Mutating a minibinder against a bacterial BD-FAE-like domain-containing protein

The target is a bacterial BD-FAE-like domain-containing protein.

Target sequence: MENKIKNNLKIDKRIRAIFGEVELGSVTSSPASTREGIMADQDSEQAKQGRAILEMVNNSPHYKETVPETGLITTTKEFTSDPDGNTIKIQYIRPETEEKLPCVYYIHGGGMMVSSCFDELYSAWGRCIARQGVAVAMVDFRNAMWASSAPEVEPFPAGLNDCVSGLKWVHANAKELNIDNEKS

Starting binder: SRLDLAIKFIKFVIFFVLANGGVPSEDDIQEFVEELKEESDDSEEEIEEVHADVGILPEGGSLGHDFIVL

In silico complex, binder last:
Amino acid sequence: MENKIKNNLKIDKRIRAIFGEVELGSVTSSPASTREGIMADQDSEQAKQGRAILEMVNNSPHYKETVPETGLITTTKEFTSDPDGNTIKIQYIRPETEEKLPCVYYIHGGGMMVSSCFDELYSAWGRCIARQGVAVAMVDFRNAMWASSAPEVEPFPAGLNDCVSGLKWVHANAKELNIDNEKS
Amino acid sequence: SRLDLAIKFIKFVIFFVLANGGVPSEDDIQEFVEELKEESDDSEEEIEEVHADVGILPEGGSLGHDFIVL
């Protein structure tokens, strides 16, 4: 428990160094900085190229080569999210065991704008965590710019509501998932 | 409850990322924890248990950070 927090802080510091080199939209204004401009700009060749590059980087074969699926069971669950009634997927990863396990609920990065828990970058993190002897439930919430596995692209708070609904679903389905939570 | 606390942590981190363009620092999280202790009916021990189980992970890509909740 304490080690998880300390490891996060060390990892966070490295990410902050990289993060400090990325300034998105802070010094310029453009039509793409509004919701309508962002939606219209999605079809530009620059946007398509940026999306393709991101998808290529996030899905490098290196991730599966270094963090293989061996010894793990990966399944896809679906739930109906509130309040919009939309369908959201959860990637559920656990060691091959019938024991009741604690569960980590995983919310992938991308600013709620891009990416998917099914991108190999994030799936590899899920596998790393699951190899520690826990179940991992990764919610594929709706993005605000480039769709996840959920095809709907919606502004905040749609993705947040999906994350919240997914956590509630995991707690409500703990017995089926064979996990330990405080409600069971 | 633990579920209700976990939801509050998720909302805090997501709001923080959207408002500030980056993940909260441990100092930012600690400030949020102190506000929870003042405003919530939940015990300080339960709040600290959930705080200990929330983590922010590095992202291998170019955008944003991952985070995990228990």

Every structure and every effect on binding below is a computer prediction rather than a measurement.

Round 1 makes two mutations in the binder's second strand, G64F and D66L. G64 only grazes target G110, while D66 hydrogen bonds to target Y106 and the G109 backbone and rests against H108 and Y122. With both introduced, predicted affinity rises, and the variant becomes the incumbent, the design that later mutations build on. The binder shifts, L66 takes over from F67 in pairing with the backbone of target I107, and F64 brushes the target's H108 to G110 loop. The realigned strand may fit better, though neither mutation can be credited alone.

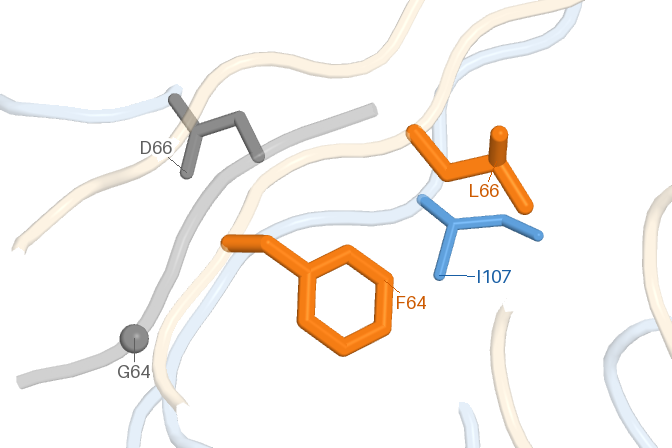
D66L and G64F near target I107, with the old binder laid onto the new pose, old side chains in gray, new ones in orange and target residues in blue. Throughout, dashed lines are the polar contacts of just the one model drawn; the text goes by what most predictions agree on, which may be fewer bonds.

Round 2 tries G55V in the first strand, where the glycine has no steady partner on the target. Applied to the incumbent, it is predicted to favor binding and is kept. V55 nestles against target I5 and F19, and binder F64 gains a backbone hydrogen bond to target G109. Valine suits a strand and probably covers a hydrophobic patch that glycine leaves bare.

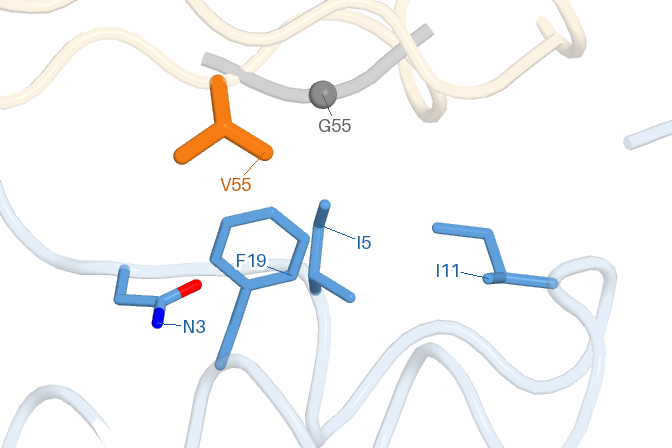
G55V with target N3, I5, I11 and F19.

Round 3 is V23I, at a binder loop residue with no lasting target contact. In the modelled complex, the variant binds about as favorably as the incumbent and is not kept. Isoleucine finds no steady contact either, so its extra carbon presumably has nothing to bury.

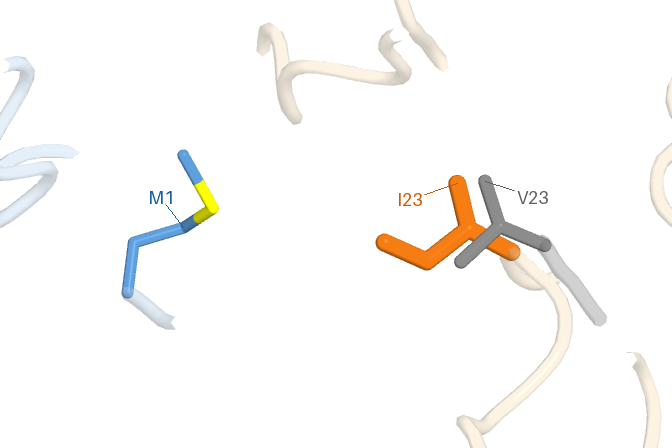
V23I with target M1.

Round 4 puts L3F into the first helix, where leucine leans on target L167 and H171. With this mutation, predicted affinity falls, so leucine stays. F3 keeps both partners and adds target K168, but binder L70 leaves target V170 and the F64 backbone bond goes. The bulkier ring may unsettle packing elsewhere.

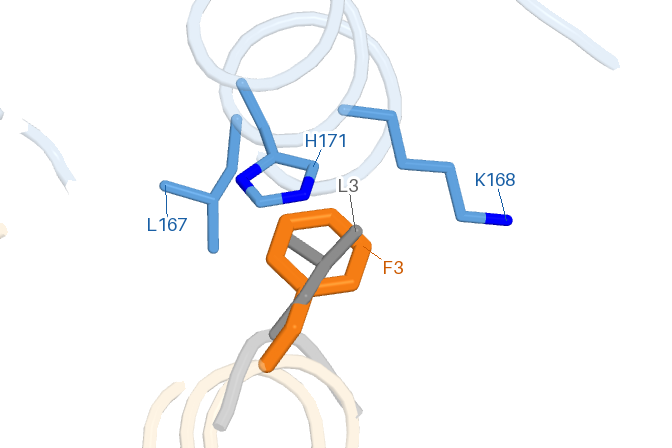
L3F with target L167, K168 and H171.

Round 5 tests L57D, at a first-strand leucine lying against target W125. The mutation is computed to disfavor binding and is dropped. D57 still meets W125, but the binder shifts and its E59 loses a hydrogen bond to target Y122. The likely cost is stripping water from a carboxylate beside a largely nonpolar ring.

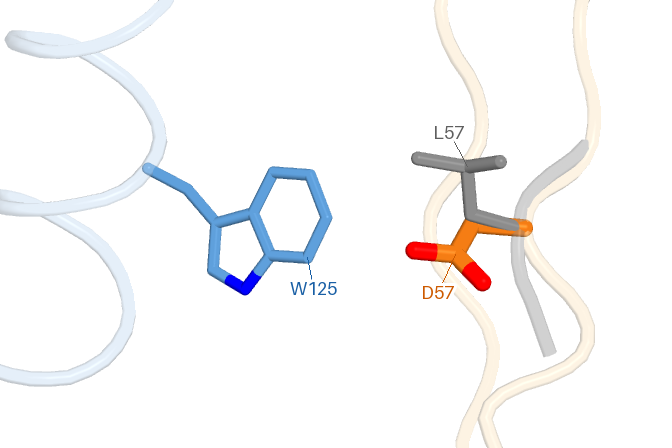
L57D with target W125, the old binder laid onto the new pose.

Round 6 is L18V, at a first-helix residue touching target F156. In the prediction, this variant binds about as well as the incumbent, which stays. Valine still reaches F156, suggesting that this contact does not need leucine's full length.

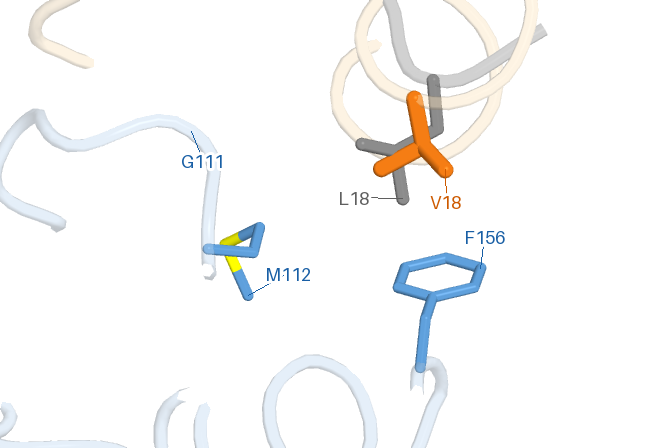
L18V with target G111, M112 and F156.

Round 7 makes H65M in the second strand. The histidine sits among target Y106, Y122 and W125 and hydrogen bonds to Y106. With methionine introduced, predicted affinity holds steady, and H65 is retained. M65 touches all three rings without the hydrogen bond, so its flexible nonpolar chain may make up for the loss.

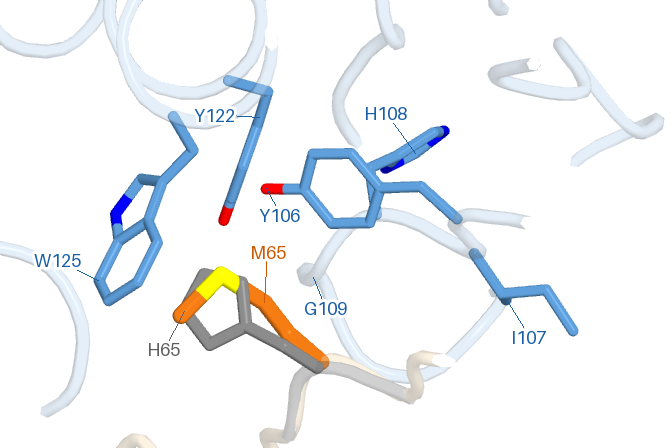
H65M with target residues including Y106, Y122 and W125.

Round 8 tries A6M in the first helix, where alanine just skims target L167. Applied to the incumbent, it is predicted to be neutral and is left out. Methionine also only skims L167, so the added length apparently buys no useful packing.

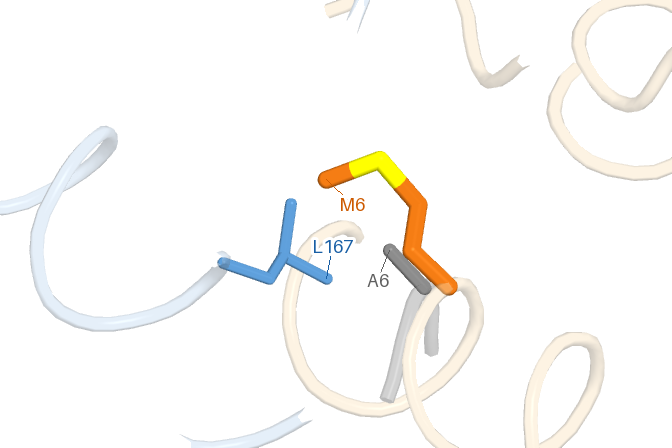
A6M with target L167.

Round 9 combines L3K with E59Q. L3 contacts target L167 and H171, while first-strand E59 forms a salt bridge with target R35 and a hydrogen bond with Y122. The modelled variant binds about as favorably as the incumbent, and neither mutation is kept. In a shifted pose, K3 lies along target K168 and H171, and Q59 only brushes target G109, L121 and Y122. The contacts do not explain why losing those polar bonds costs so little.

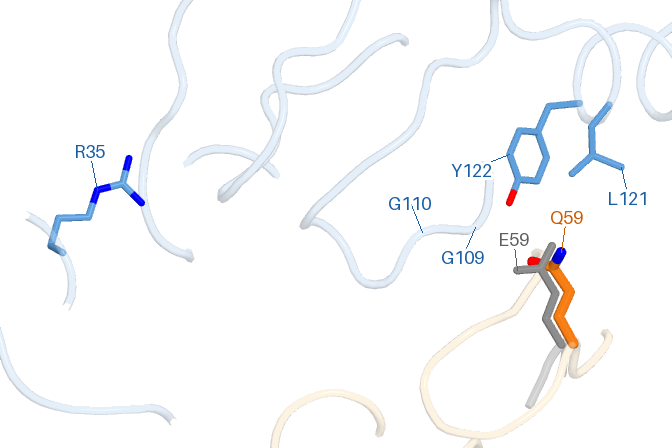
E59Q with target R35, G109, G110, L121 and Y122.

Round 10 reverses a charge with E49K, at a third-helix residue that has no steady target contact in the incumbent. Predicted affinity stays level, and glutamate remains. K49 merely grazes target S184, so the charge here seems to matter little in this design.

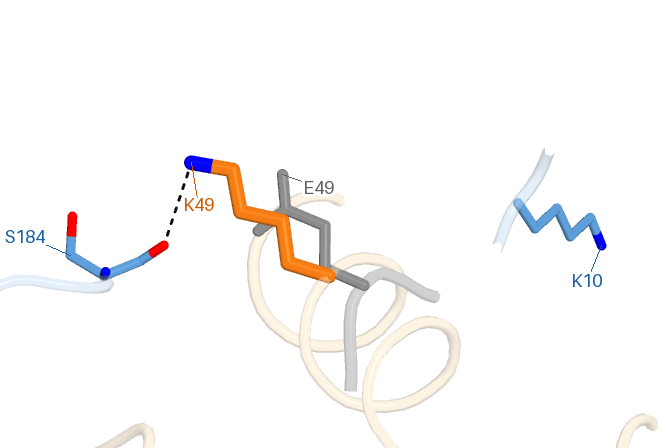
E49K with target K10 and S184.

Round 11 pairs K11L in the first helix with I56E in the first strand. K11 lies across target L160 and V164, while I56 has no regular target partner. Together they are predicted to disfavor binding severely, and both are discarded. The binder can no longer be placed reliably, so there are no new contacts to read. A charge at position 56 might disrupt the binder's own fold, but either mutation could be responsible.

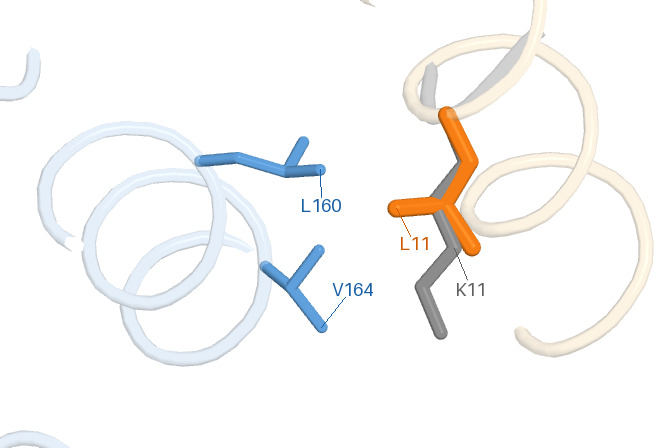
K11L with target L160 and V164, the variant laid onto the earlier design's pose.

Round 12 is L63D, at a second-strand leucine touching target R35 and G110. In the computed complex, the variant binds more favorably than the incumbent and replaces it. D63 forms a salt bridge with target R35, hydrogen bonds to the G110 backbone and touches G109. Binder E49 also picks up a salt bridge with target K10. Aspartate probably suits this spot because an arginine and a loop backbone offer polar partners that leucine cannot use.

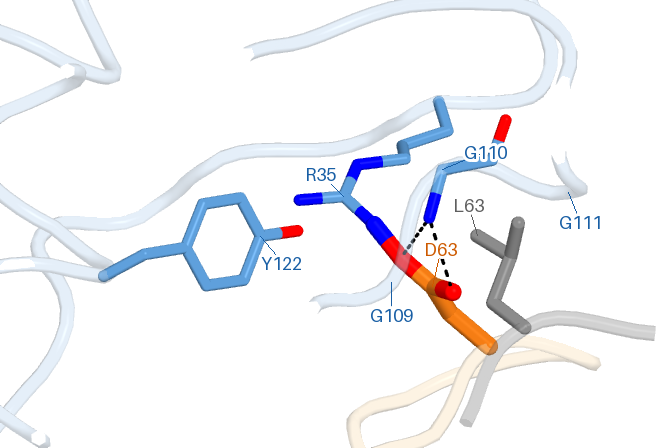
L63D with target R35, G109, G110, G111 and Y122.

Round 13 tries H65I, with the histidine still bonded to target Y106 and touching Y122 and W125. With isoleucine there, predicted affinity drops, so H65 stays. I65 keeps all three aromatic neighbors but loses the hydrogen bond. Since methionine gives up that bond at no evident cost, albeit in an earlier incumbent, isoleucine's stiff, branched shape may be less able to compensate.

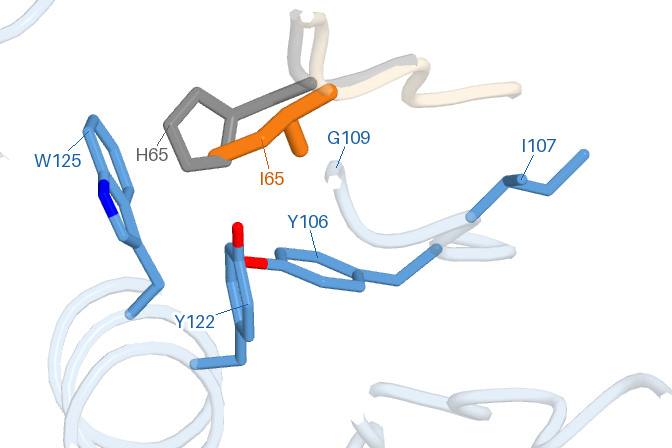
H65I with target Y106, I107, G109, Y122 and W125.

Round 14 changes the first helix with A6Y and L18E. A6 skims target L167, and L18 now contacts target G111, M112 and F156. The pair is predicted to favor binding and is carried forward. Y6 lightly touches target L167 and K183, while E18 keeps only F156. Elsewhere, binder I10 gains target Y105, binder L70 trades target V170 for L167, and binder D63 and F64 lose contacts with target G109. A subtle repacking may be at work, but the contacts give no clear reason and the two mutations cannot be separated.

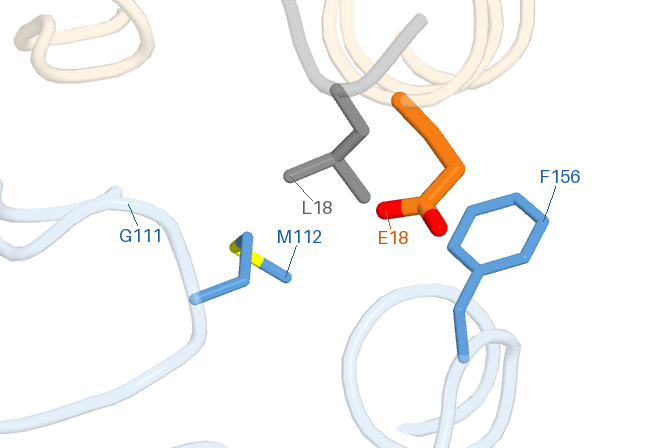
L18E with target G111, M112 and F156.

Round 15 makes D53N in the third helix, where aspartate forms a salt bridge with target K183. As modelled, the variant binds about as well as the incumbent and is set aside. N53 has no steady target contact, which suggests that the bridge is worth little, as is common for ion pairs exposed to water.

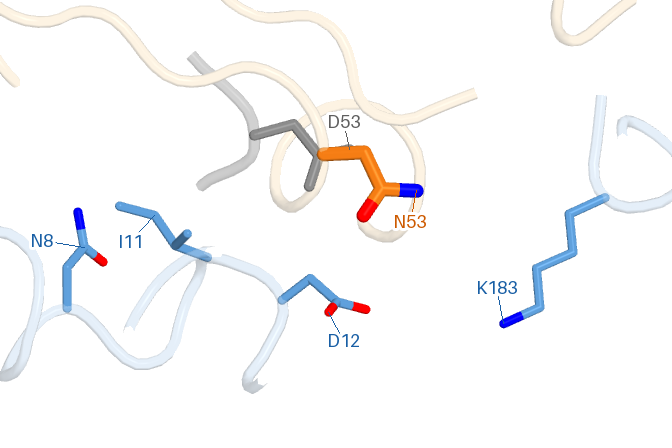
D53N with target N8, I11, D12 and K183.

Round 16 combines F15G in the first helix with E49D in the third. F15 rests on target F156, and E49 lies against target K10 in a salt bridge. With both introduced, predicted affinity is about unchanged, and the incumbent stands. G15 scarcely reaches F156, D49 keeps the bridge, and binder I14 gains target C163. Either the F15 ring is dispensable or other changes offset its loss.

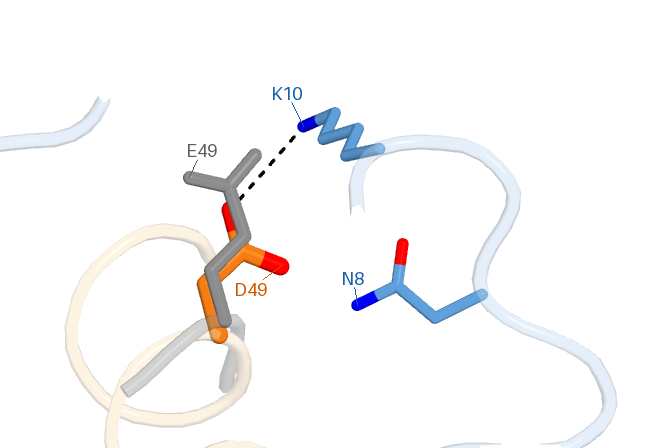
E49D with target N8 and K10.

Round 17 is A52K, at a third-helix alanine next to target K4. Applied to the incumbent, it is computed to be neutral and is not adopted. K52 finds no steady partner, binder E49 lets go of target K10, and binder H51 loses its hydrogen bond to target K4. These helix contacts probably contribute little.

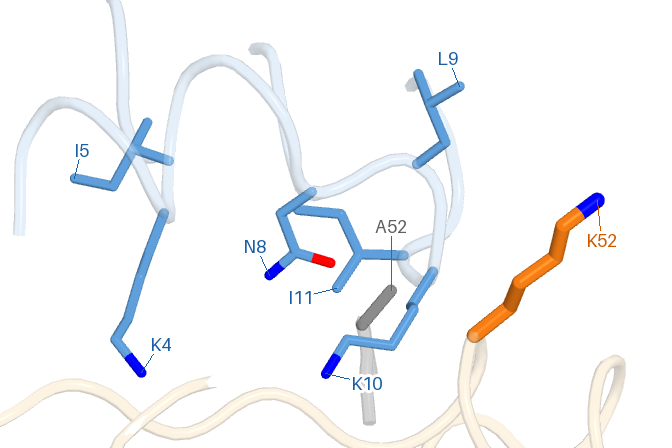
A52K with target residues including K4, N8 and K10.

Round 18 tests E59H in the first strand, where the glutamate now only grazes target W125. In the predicted complex, the variant binds less favorably than the incumbent and is rejected. H59 settles against target T28, while binder H51 loses hold of target K4. Removing a negative charge in the region of target R35 might matter, but round 9 tolerates that alongside L3K, so the cause is unclear.

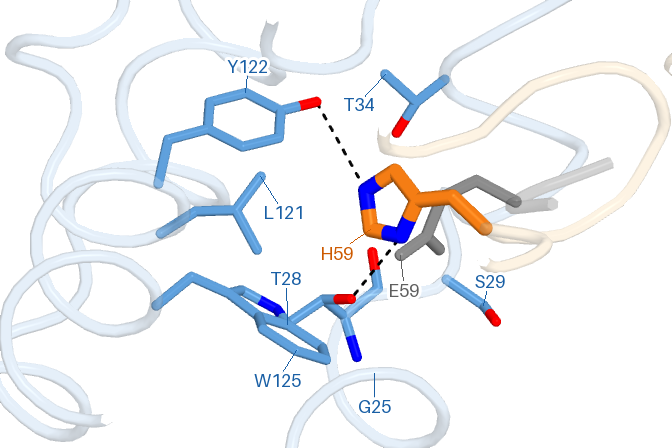
E59H with target residues including T28, Y122 and W125.

The best design overall is the round 14 variant, carrying A6Y, L18E, G55V, L63D, G64F and D66L. It is predicted to bind far better than the starting binder, with a confidently modelled interface.

Final sequence: SRLDLYIKFIKFVIFFVEANGGVPSEDDIQEFVEELKEESDDSEEEIEEVHADVVILPEGGSDFHLFIVL

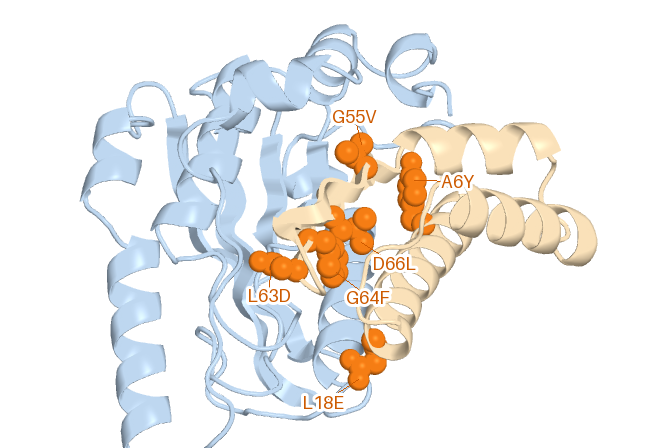
The whole final complex, with the target in pale blue, the binder in pale orange and the side chains that differ from the start as orange spheres.

Against this target, the predictions favor a binder that pairs with an exposed strand. Binder L66, I68 and L70 make backbone hydrogen bonds to target I107, Y105 and C103, while binder F67 fills a hydrophobic site that includes target F19, Y106 and W125. Alongside, binder L3, I7, I10, K11 and I14 lay their aliphatic portions over the surface around target L160, V164 and L167.

For side chains, the predictions favor a small hydrophobic residue at binder position 55, leucine at 57 against target W125, and aspartate at 63 by the target's glycine loop, where the hydrogen bond to G110 persists in the final design although the R35 bridge does not. Position 65 takes histidine or a flexible methionine. Positions 6 and 18 accept several residues, with tyrosine and glutamate favored as a pair, and position 23 and the third helix are indifferent to the changes tried. The predictions argue against a bulky ring at 3, aspartate at 57, histidine at 59, isoleucine at 65 and, most strongly, K11L together with I56E.